# Mutating a helical minibinder against SlyA

The starting design is a 90-residue minibinder that lays its second and third helices against a mostly helical surface of SlyA, a transcriptional regulator from Bacillota.

Target sequence: MESIGRYSAAIYRLTQSIFNNKLKELAISSGQYDFFLIIAKNEGINQKELSDILYVEKSTVAKAVKHLETKGYIQRKQVEKDKRYYSLHLTEKGRGAFAEVESVFSEILGIFSKNIPESVIDETIEVLKKVIDNLYEEKSKYARE

Starting binder: MSEEKKKYLKKLEEMEEKIEFLEKRFKERRGYLSEKTQKKVALYIKTLRNLAKWARLLIRRGDYEELENEIEFFKRMAEFTLKNIEKNDR

A model of the two together, with the target as the first chain:
Amino acid sequence: MESIGRYSAAIYRLTQSIFNNKLKELAISSGQYDFFLIIAKNEGINQKELSDILYVEKSTVAKAVKHLETKGYIQRKQVEKDKRYYSLHLTEKGRGAFAEVESVFSEILGIFSKNIPESVIDETIEVLKKVIDNLYEEKSKYARE
Amino acid sequence: MSEEKKKYLKKLEEMEEKIEFLEKRFKERRGYLSEKTQKKVALYIKTLRNLAKWARLLIRRGDYEELENEIEFFKRMAEFTLKNIEKNDR
Repeated sequence: MESIGRYSAAIYRLTQSIFNNKLKELAISSGQYDFFLIIAKNEGINQKELSDILYVEKSTVAKAVKHLETKGYIQRKQVEKDKRYYSLHLTEKGRGAFAEVESVFSEILGIFSKNIPESVIDETIEVLKKVIDNLYEEKSKYARE
Repeated sequence: MSEEKKKYLKKLEEMEEKIEFLEKRFKERRGYLSEKTQKKVALYIKTLRNLAKWARLLIRRGDYEELENEIEFFKRMAEFTLKNIEKNDR
């Protein structure tokens, strides 16, 4: 039976396989490329904001941040007036790694859209956003339990 | 065309001029750079072109808050790229 869920899972697995094959030397875990890219594009972001953007649990974010920090790609900066929060920033090593990850990501975007009109891609993105909103609304029903 | 859009189109021109400057400087400096560094700089310049393409799309969409973040990131990547061009590691 065809479903958005089945095909989105297949897209995710294939995309992760491409990242892993092309970026093996960076030693970024397959599920952590999104974390790295979001931090790069939003330097100063904290872990809560990252969790919200990526729709993942704070514990998953914490593991990804620690791994990227251990590899030397990101660094924490303590917010001067609130020691409970750290802002996340790229290191110089991280900027070099970003160029490599971005190159593969750009290739993947081209693969996604090959022989597909831009308007159809844009509409597909809007549909996927709505599906995510519906799932998030359903998930919110369980927040008190 | 809005005043805000005109402002950002000018910033995009400055970004594109920066890329051209880095390309020219890279050509001038190639003999001082190892092959490894040359490959990295070529990749960094390609990255800057992709960032400029994304900035142009954000201008078209009117997503100016995201655009400001993109411009700031471009500046940091451009500075990083220049640092690598100025190495003496051949």

From binder helix 2, Leu43, Tyr44 and Thr47 gather around target Ala99. From helix 3, Phe73 and Met77 meet target Phe98, while Phe80 covers target Glu92, Arg95 and Gly96. Salt bridges join binder Glu70, Arg76 and Lys83 to target Lys41, Glu43 and Glu92, respectively.

All structures and effects here come from comparing computer predictions, not from measurement. Each round mutates the template, the best binder so far, and is judged against it.

## Round 1: Tyr44Phe, Thr47Ala, Phe80Leu

Computed binding goes down sharply, and the binder cannot be placed reliably. All three mutations trim side chains that rested on the target helix between Glu92 and Ala99. Lost packing is a plausible cause, though no single mutation can be blamed.

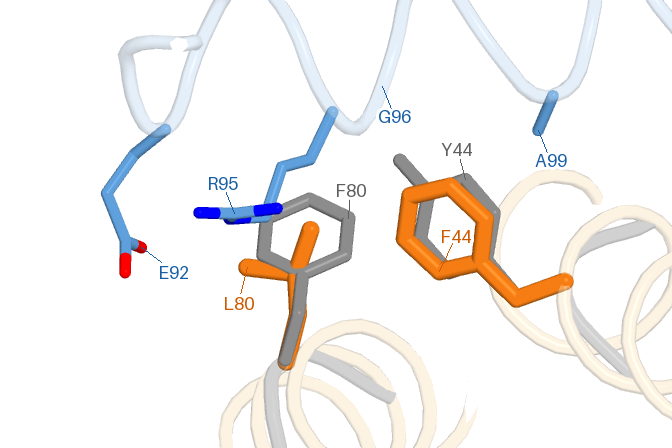
Phe80Leu and Tyr44Phe overlaid on the template's pose, with old side chains gray, new ones orange, and target Glu92, Arg95, Gly96 and Ala99 blue. In every panel, a dashed line is a polar contact in that particular model; the discussion ignores those that don't recur across predictions.

## Round 2: Phe80Gln

Phe80Gln alone is predicted to be severely damaging, leaving no trustworthy pose. Target Gly96 has no side chain, so it probably offers a flat patch that suits an aromatic ring better than a flexible, polar amide.

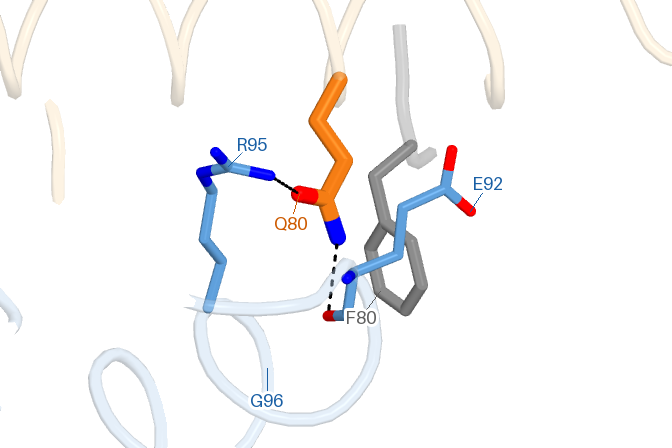
Phe80Gln beside target Glu92, Arg95 and Gly96.

## Round 3: Phe73Val

With Phe73Val, computed binding goes up. Valine keeps the contacts with target Lys41 and Phe98 but gives up Ala40. Binder Thr47 leaves target Phe98, and binder Arg76 parts from the like-charged target Arg95. The smaller side chain may let the helices settle more comfortably. The mutation joins the template.

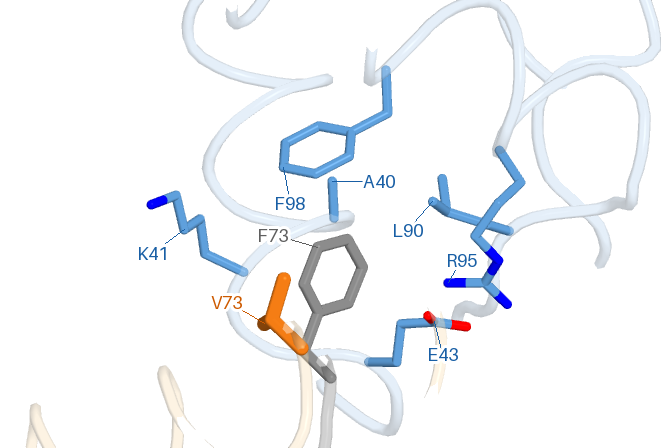
Phe73Val among target residues including Ala40, Lys41 and Phe98.

## Round 4: Leu43Asp, Arg61Glu

This variant is expected to be a much weaker binder, and its placement is uncertain. Leu43 lay against target Ala99 and Glu100, while Arg61 paired with target Asp122. Each new carboxylate would face an acidic residue, suggesting repulsion.

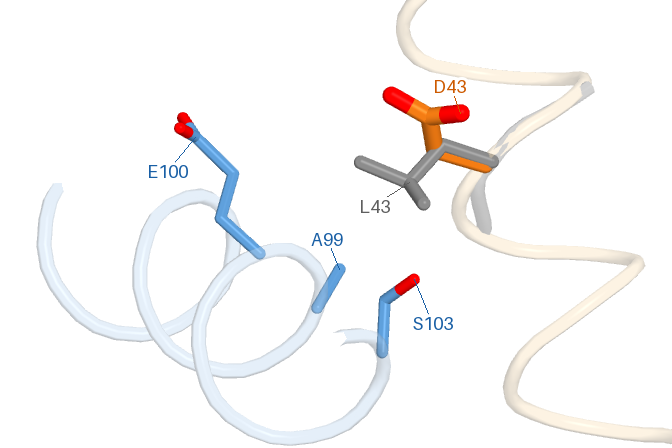
Leu43Asp overlaid on the template's pose, near target Ala99, Glu100 and Ser103.

## Round 5: Leu43Phe, Tyr44His, Leu51Phe, Val73Ala

By the model, this combination is far less likely to bind, and no clear pose emerges. It reshapes the cluster around target Ala99, while adding bulk at one position and removing it at another near target Lys41 and Phe98. Either region could be responsible.

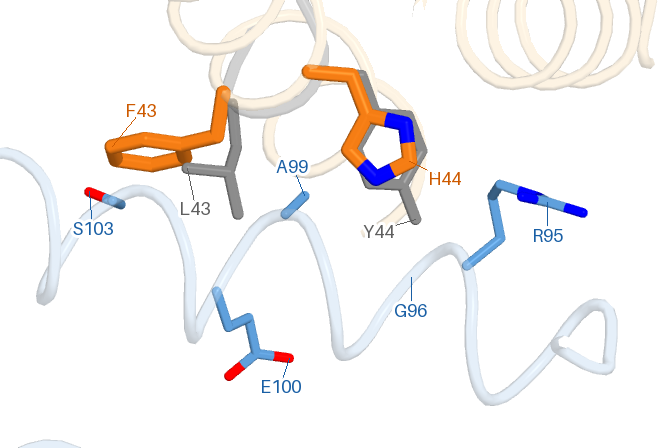
Leu43Phe and Tyr44His overlaid on the template's pose, near target Gly96, Ala99 and Glu100.

## Round 6: Val73Trp

Val73Trp sends computed binding steeply down, with no dependable pose. Valine outperforms both phenylalanine and tryptophan here, which suggests limited room beside target Lys41 and Phe98.

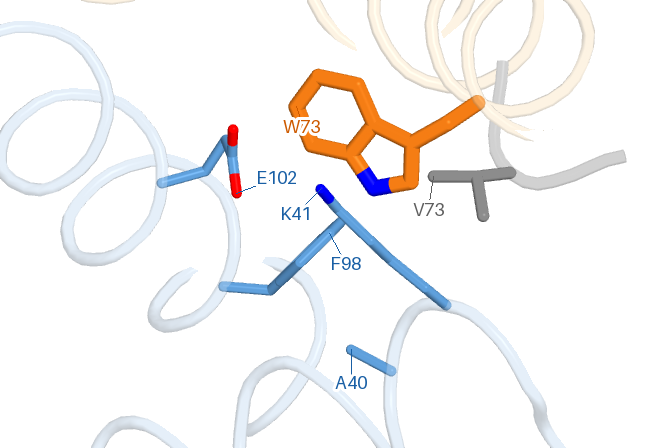
Val73Trp with target Ala40, Lys41, Phe98 and Glu102.

## Round 7: Trp54Gln, Leu67Val, Arg76Lys, Asn84His

Together these mutations are predicted to be advantageous. Lys76 preserves the salt bridge to target Glu43 and also leans on Arg95. Where Trp54 grazed target Lys41, Gln54 grazes Leu109, while positions 67 and 84 make no lasting contact. Binder Arg60 gains a bridge to target Asp122. The credit cannot be divided, and all four are carried forward.

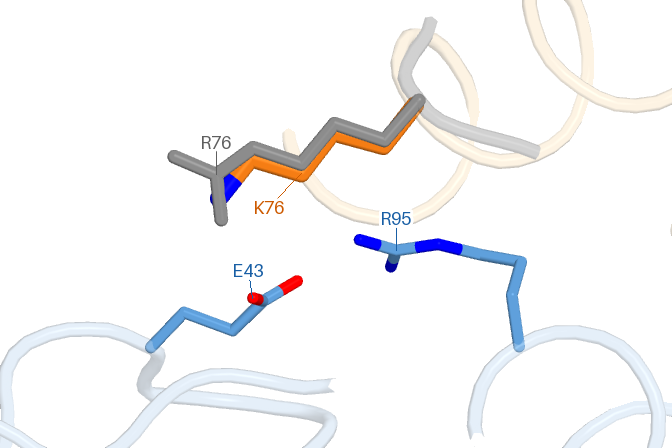
Arg76Lys beside target Glu43 and Arg95.

## Round 8: Leu43Arg, Thr47Ile, Leu57Arg, Arg60Tyr

The expected result is a far weaker binder, without a settled pose. Tyrosine cannot replace the salt bridges from Arg60 to target Glu118 and Asp122, and larger residues at 43 and 47 may crowd target Ala99. Leu57 had only brushed target Glu118.

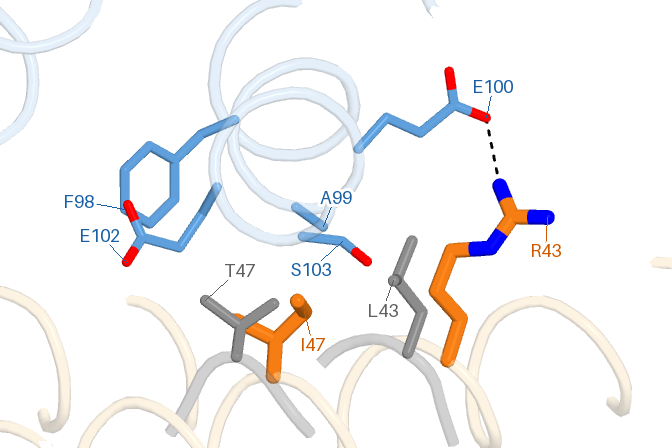
Thr47Ile and Leu43Arg near target Ala99, Glu100 and Glu102.

## Round 9: Phe80Leu, Lys83Glu

Computed binding drops greatly, and the model finds no convincing arrangement. The ring over target Gly96 is gone, and the charge reversal at 83 probably turns attraction to target Glu92 into repulsion.

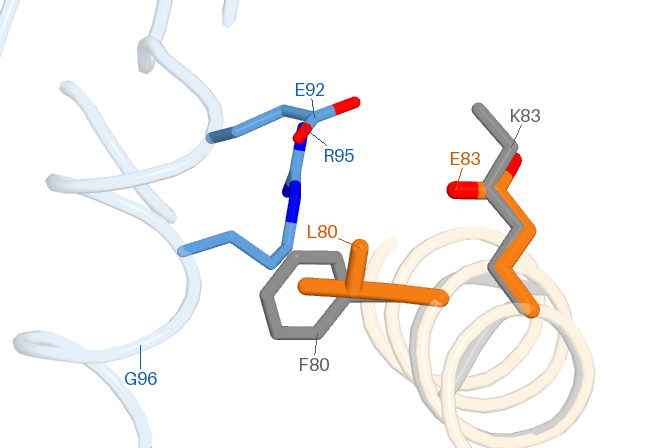
Phe80Leu and Lys83Glu overlaid on the template's pose, with target Glu92, Arg95 and Gly96.

## Round 10: Lys7Tyr, Arg30Lys, Lys36Glu

These mutations are predicted to be tolerated, with little net effect. None of the positions steadily touches the target before or after. The template stays as it was.

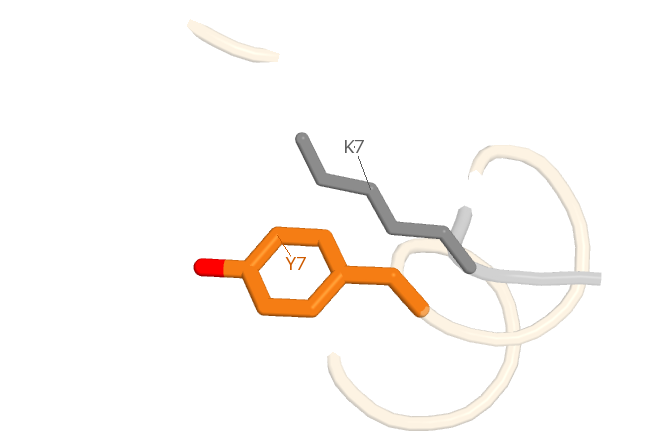
Lys7Tyr, with no target residue near enough to draw.

## Round 11: Asp63Asn, Glu70Leu, Lys76Gln, Met77Leu

The model finds this variant less likely to bind. Neutralizing positions 63, 70 and 76 removes salt bridges to target Lys129, Lys41 and Glu43, respectively. Met77 rested on target Arg95, whereas leucine only skims it and Phe98. A new hydrogen bond from binder Thr47 to the target Ala99 backbone, and packing of binder Leu51 against target Glu102, apparently fail to compensate.

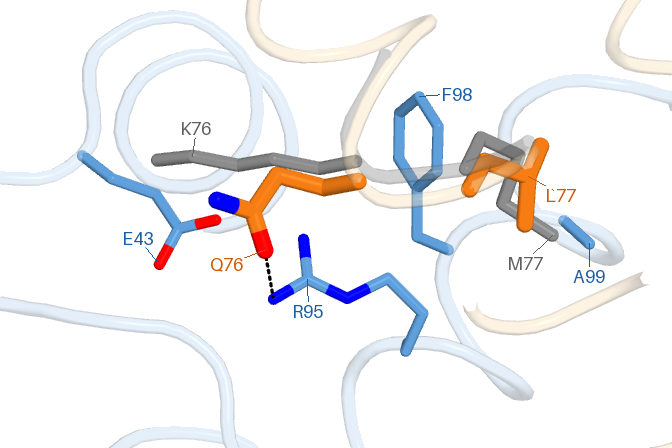
Lys76Gln and Met77Leu near target Glu43, Arg95 and Phe98.

## Round 12: Lys76Val

Lys76Val is predicted to be highly damaging. Valine still touches target Arg95 but cannot pair with Glu43. Binder Met77 also loses target Arg95, and binder Lys83 loses its bridge to target Glu92. The long, positive side chain may therefore help position this whole stretch of helix 3.

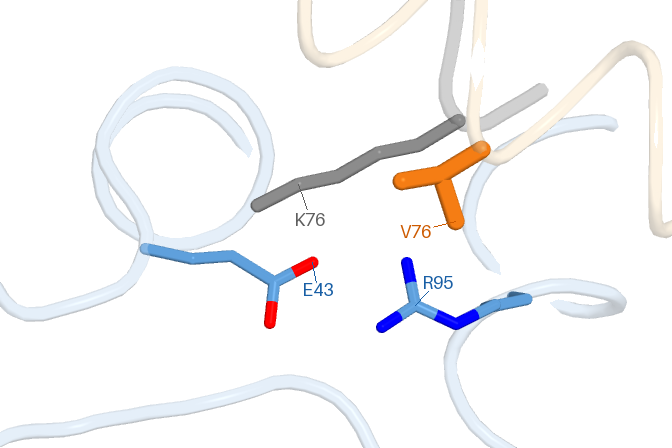
Lys76Val beside target Glu43 and Arg95.

## Round 13: Arg30Lys

Arg30Lys alone leaves computed binding essentially unchanged. Neither side chain engages the target from this helix 1 position. Binder Leu51 gains contact with target Phe98 without evident benefit, and the mutation is not kept.

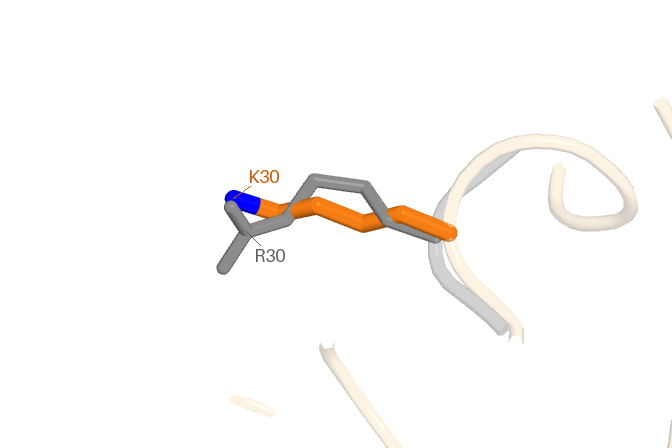
Arg30Lys, with no target residue within drawing range.

## Round 14: Tyr32Lys, Ala42Glu, Leu57Thr

This variant is expected to be a stronger binder and becomes the template. The contacts do not explain why: binder positions 32 and 42 have no stable target partner, and Thr57 touches target Glu118 as lightly as leucine did.

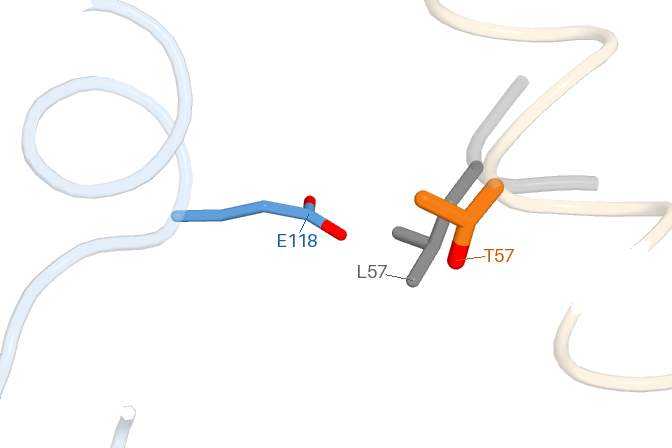
Leu57Thr near target Glu118.

## Round 15: Gln54Arg, Phe80Leu

Computed binding goes down with this pair. In the current template, Gln54 hydrogen-bonds to target Lys41, Glu102 and Ser106. Arginine trades that network for a salt bridge to Glu102 and packing against Phe105, while bringing positive charge close to Lys41. Leu80 retains target Glu92 and Arg95 but loses Gly96. Either mutation could account for the decline.

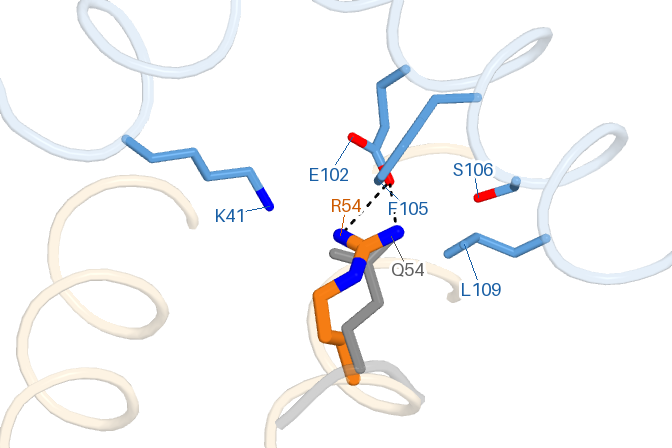
Gln54Arg among target Lys41, Glu102, Phe105, Ser106 and Leu109.

## Round 16: Leu43Pro, Asn69Tyr, Phe80Met

The combination is predicted to be very damaging, and its pose is unresolved. Proline may distort helix 2, tyrosine replaces an amide that hydrogen-bonded to target Asn42, and position 80 again loses its ring.

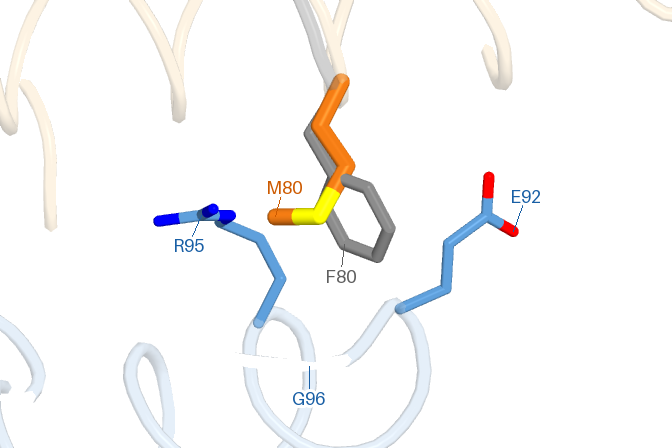
Phe80Met overlaid on the template's pose, with target Glu92, Arg95 and Gly96.

## Round 17: Leu43Met, Arg61Lys, Asn69Leu

Binding becomes much less likely by the model, which cannot place the variant securely. Leucine cannot supply the side-chain hydrogen bond from Asn69 to target Asn42. The other mutations are conservative, yet could disturb packing at target Ala99 or the bridge to target Asp122.

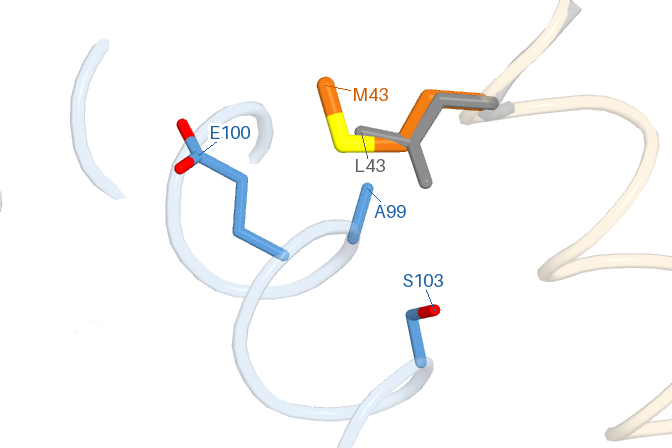
Leu43Met overlaid on the template's pose, near target Ala99, Glu100 and Ser103.

## Round 18: Thr47Val, Asp63Glu

Computed binding goes up, and both mutations are kept. Valine swaps threonine's hydroxyl for a methyl group and still meets target Ala99 and Glu102, perhaps suiting the nonpolar alanine better. Asp63 has no steady partner in this template, whereas the longer Glu63 reaches target Lys129, despite nearby Glu126. Binder Tyr44 loses contact with target Gly96. The two contributions cannot be separated.

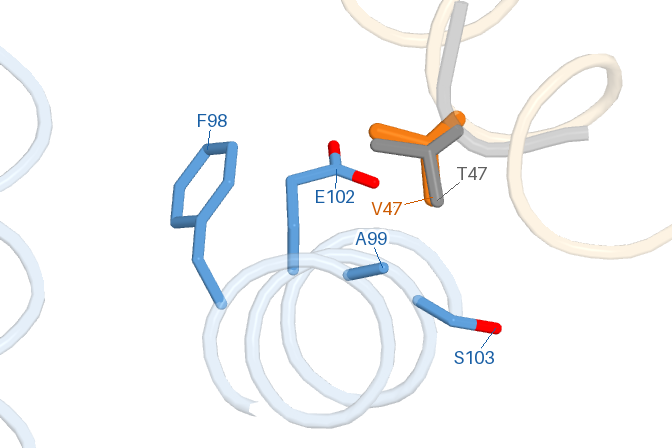
Thr47Val with target Phe98, Ala99, Glu102 and Ser103.

## The final design and what SlyA favors

The best design comes from round 18. It carries Tyr32Lys, Ala42Glu, Thr47Val, Trp54Gln, Leu57Thr, Asp63Glu, Leu67Val, Phe73Val, Arg76Lys and Asn84His. Its interface is confidently modelled, and it is expected to be a far stronger binder than the starting design.

Final binder: MSEEKKKYLKKLEEMEEKIEFLEKRFKERRGKLSEKTQKKVELYIKVLRNLAKQARTLIRRGEYEEVENEIEVFKKMAEFTLKHIEKNDR

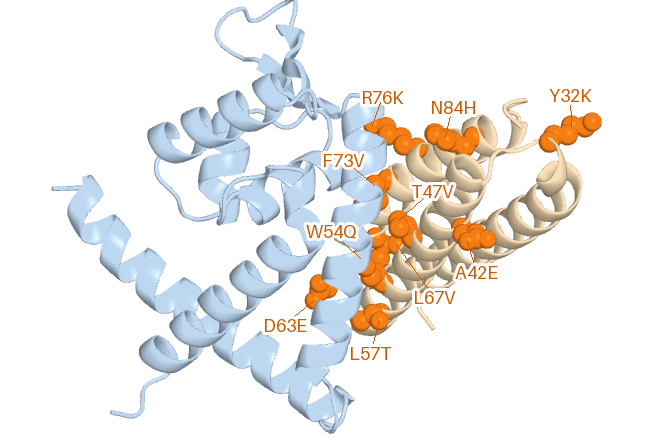
The final complex, with the target pale blue, the binder pale orange and side chains that differ from the start as orange spheres.

The predictions favor a largely nonpolar center on the binder: Leu43, Tyr44 and Val47 around target Ala99, Met77 and a compact Val73 against target Phe98, and an aromatic Phe80 over target Gly96. Single mutations support the choices at 73 and 80. Every variant replacing Leu43 fares badly, but each also carries other mutations.

Around this center, they favor complementary charges, most clearly a long, positive residue at 76 facing target Glu43. Binder Arg61, Glu63, Glu70 and Lys83 pair with target Asp122, Lys129, Lys41 and Glu92, respectively. Neutral amides supply hydrogen bonds, from Gln54 to target Lys41, Glu102 and Ser106, and from Asn69 to target Asn42. Apart from position 76, these polar positions are tested only in combination.

The predictions argue against bulky rings at binder position 73, losing the ring at 80, and neutralizing or reversing the charges that form salt bridges.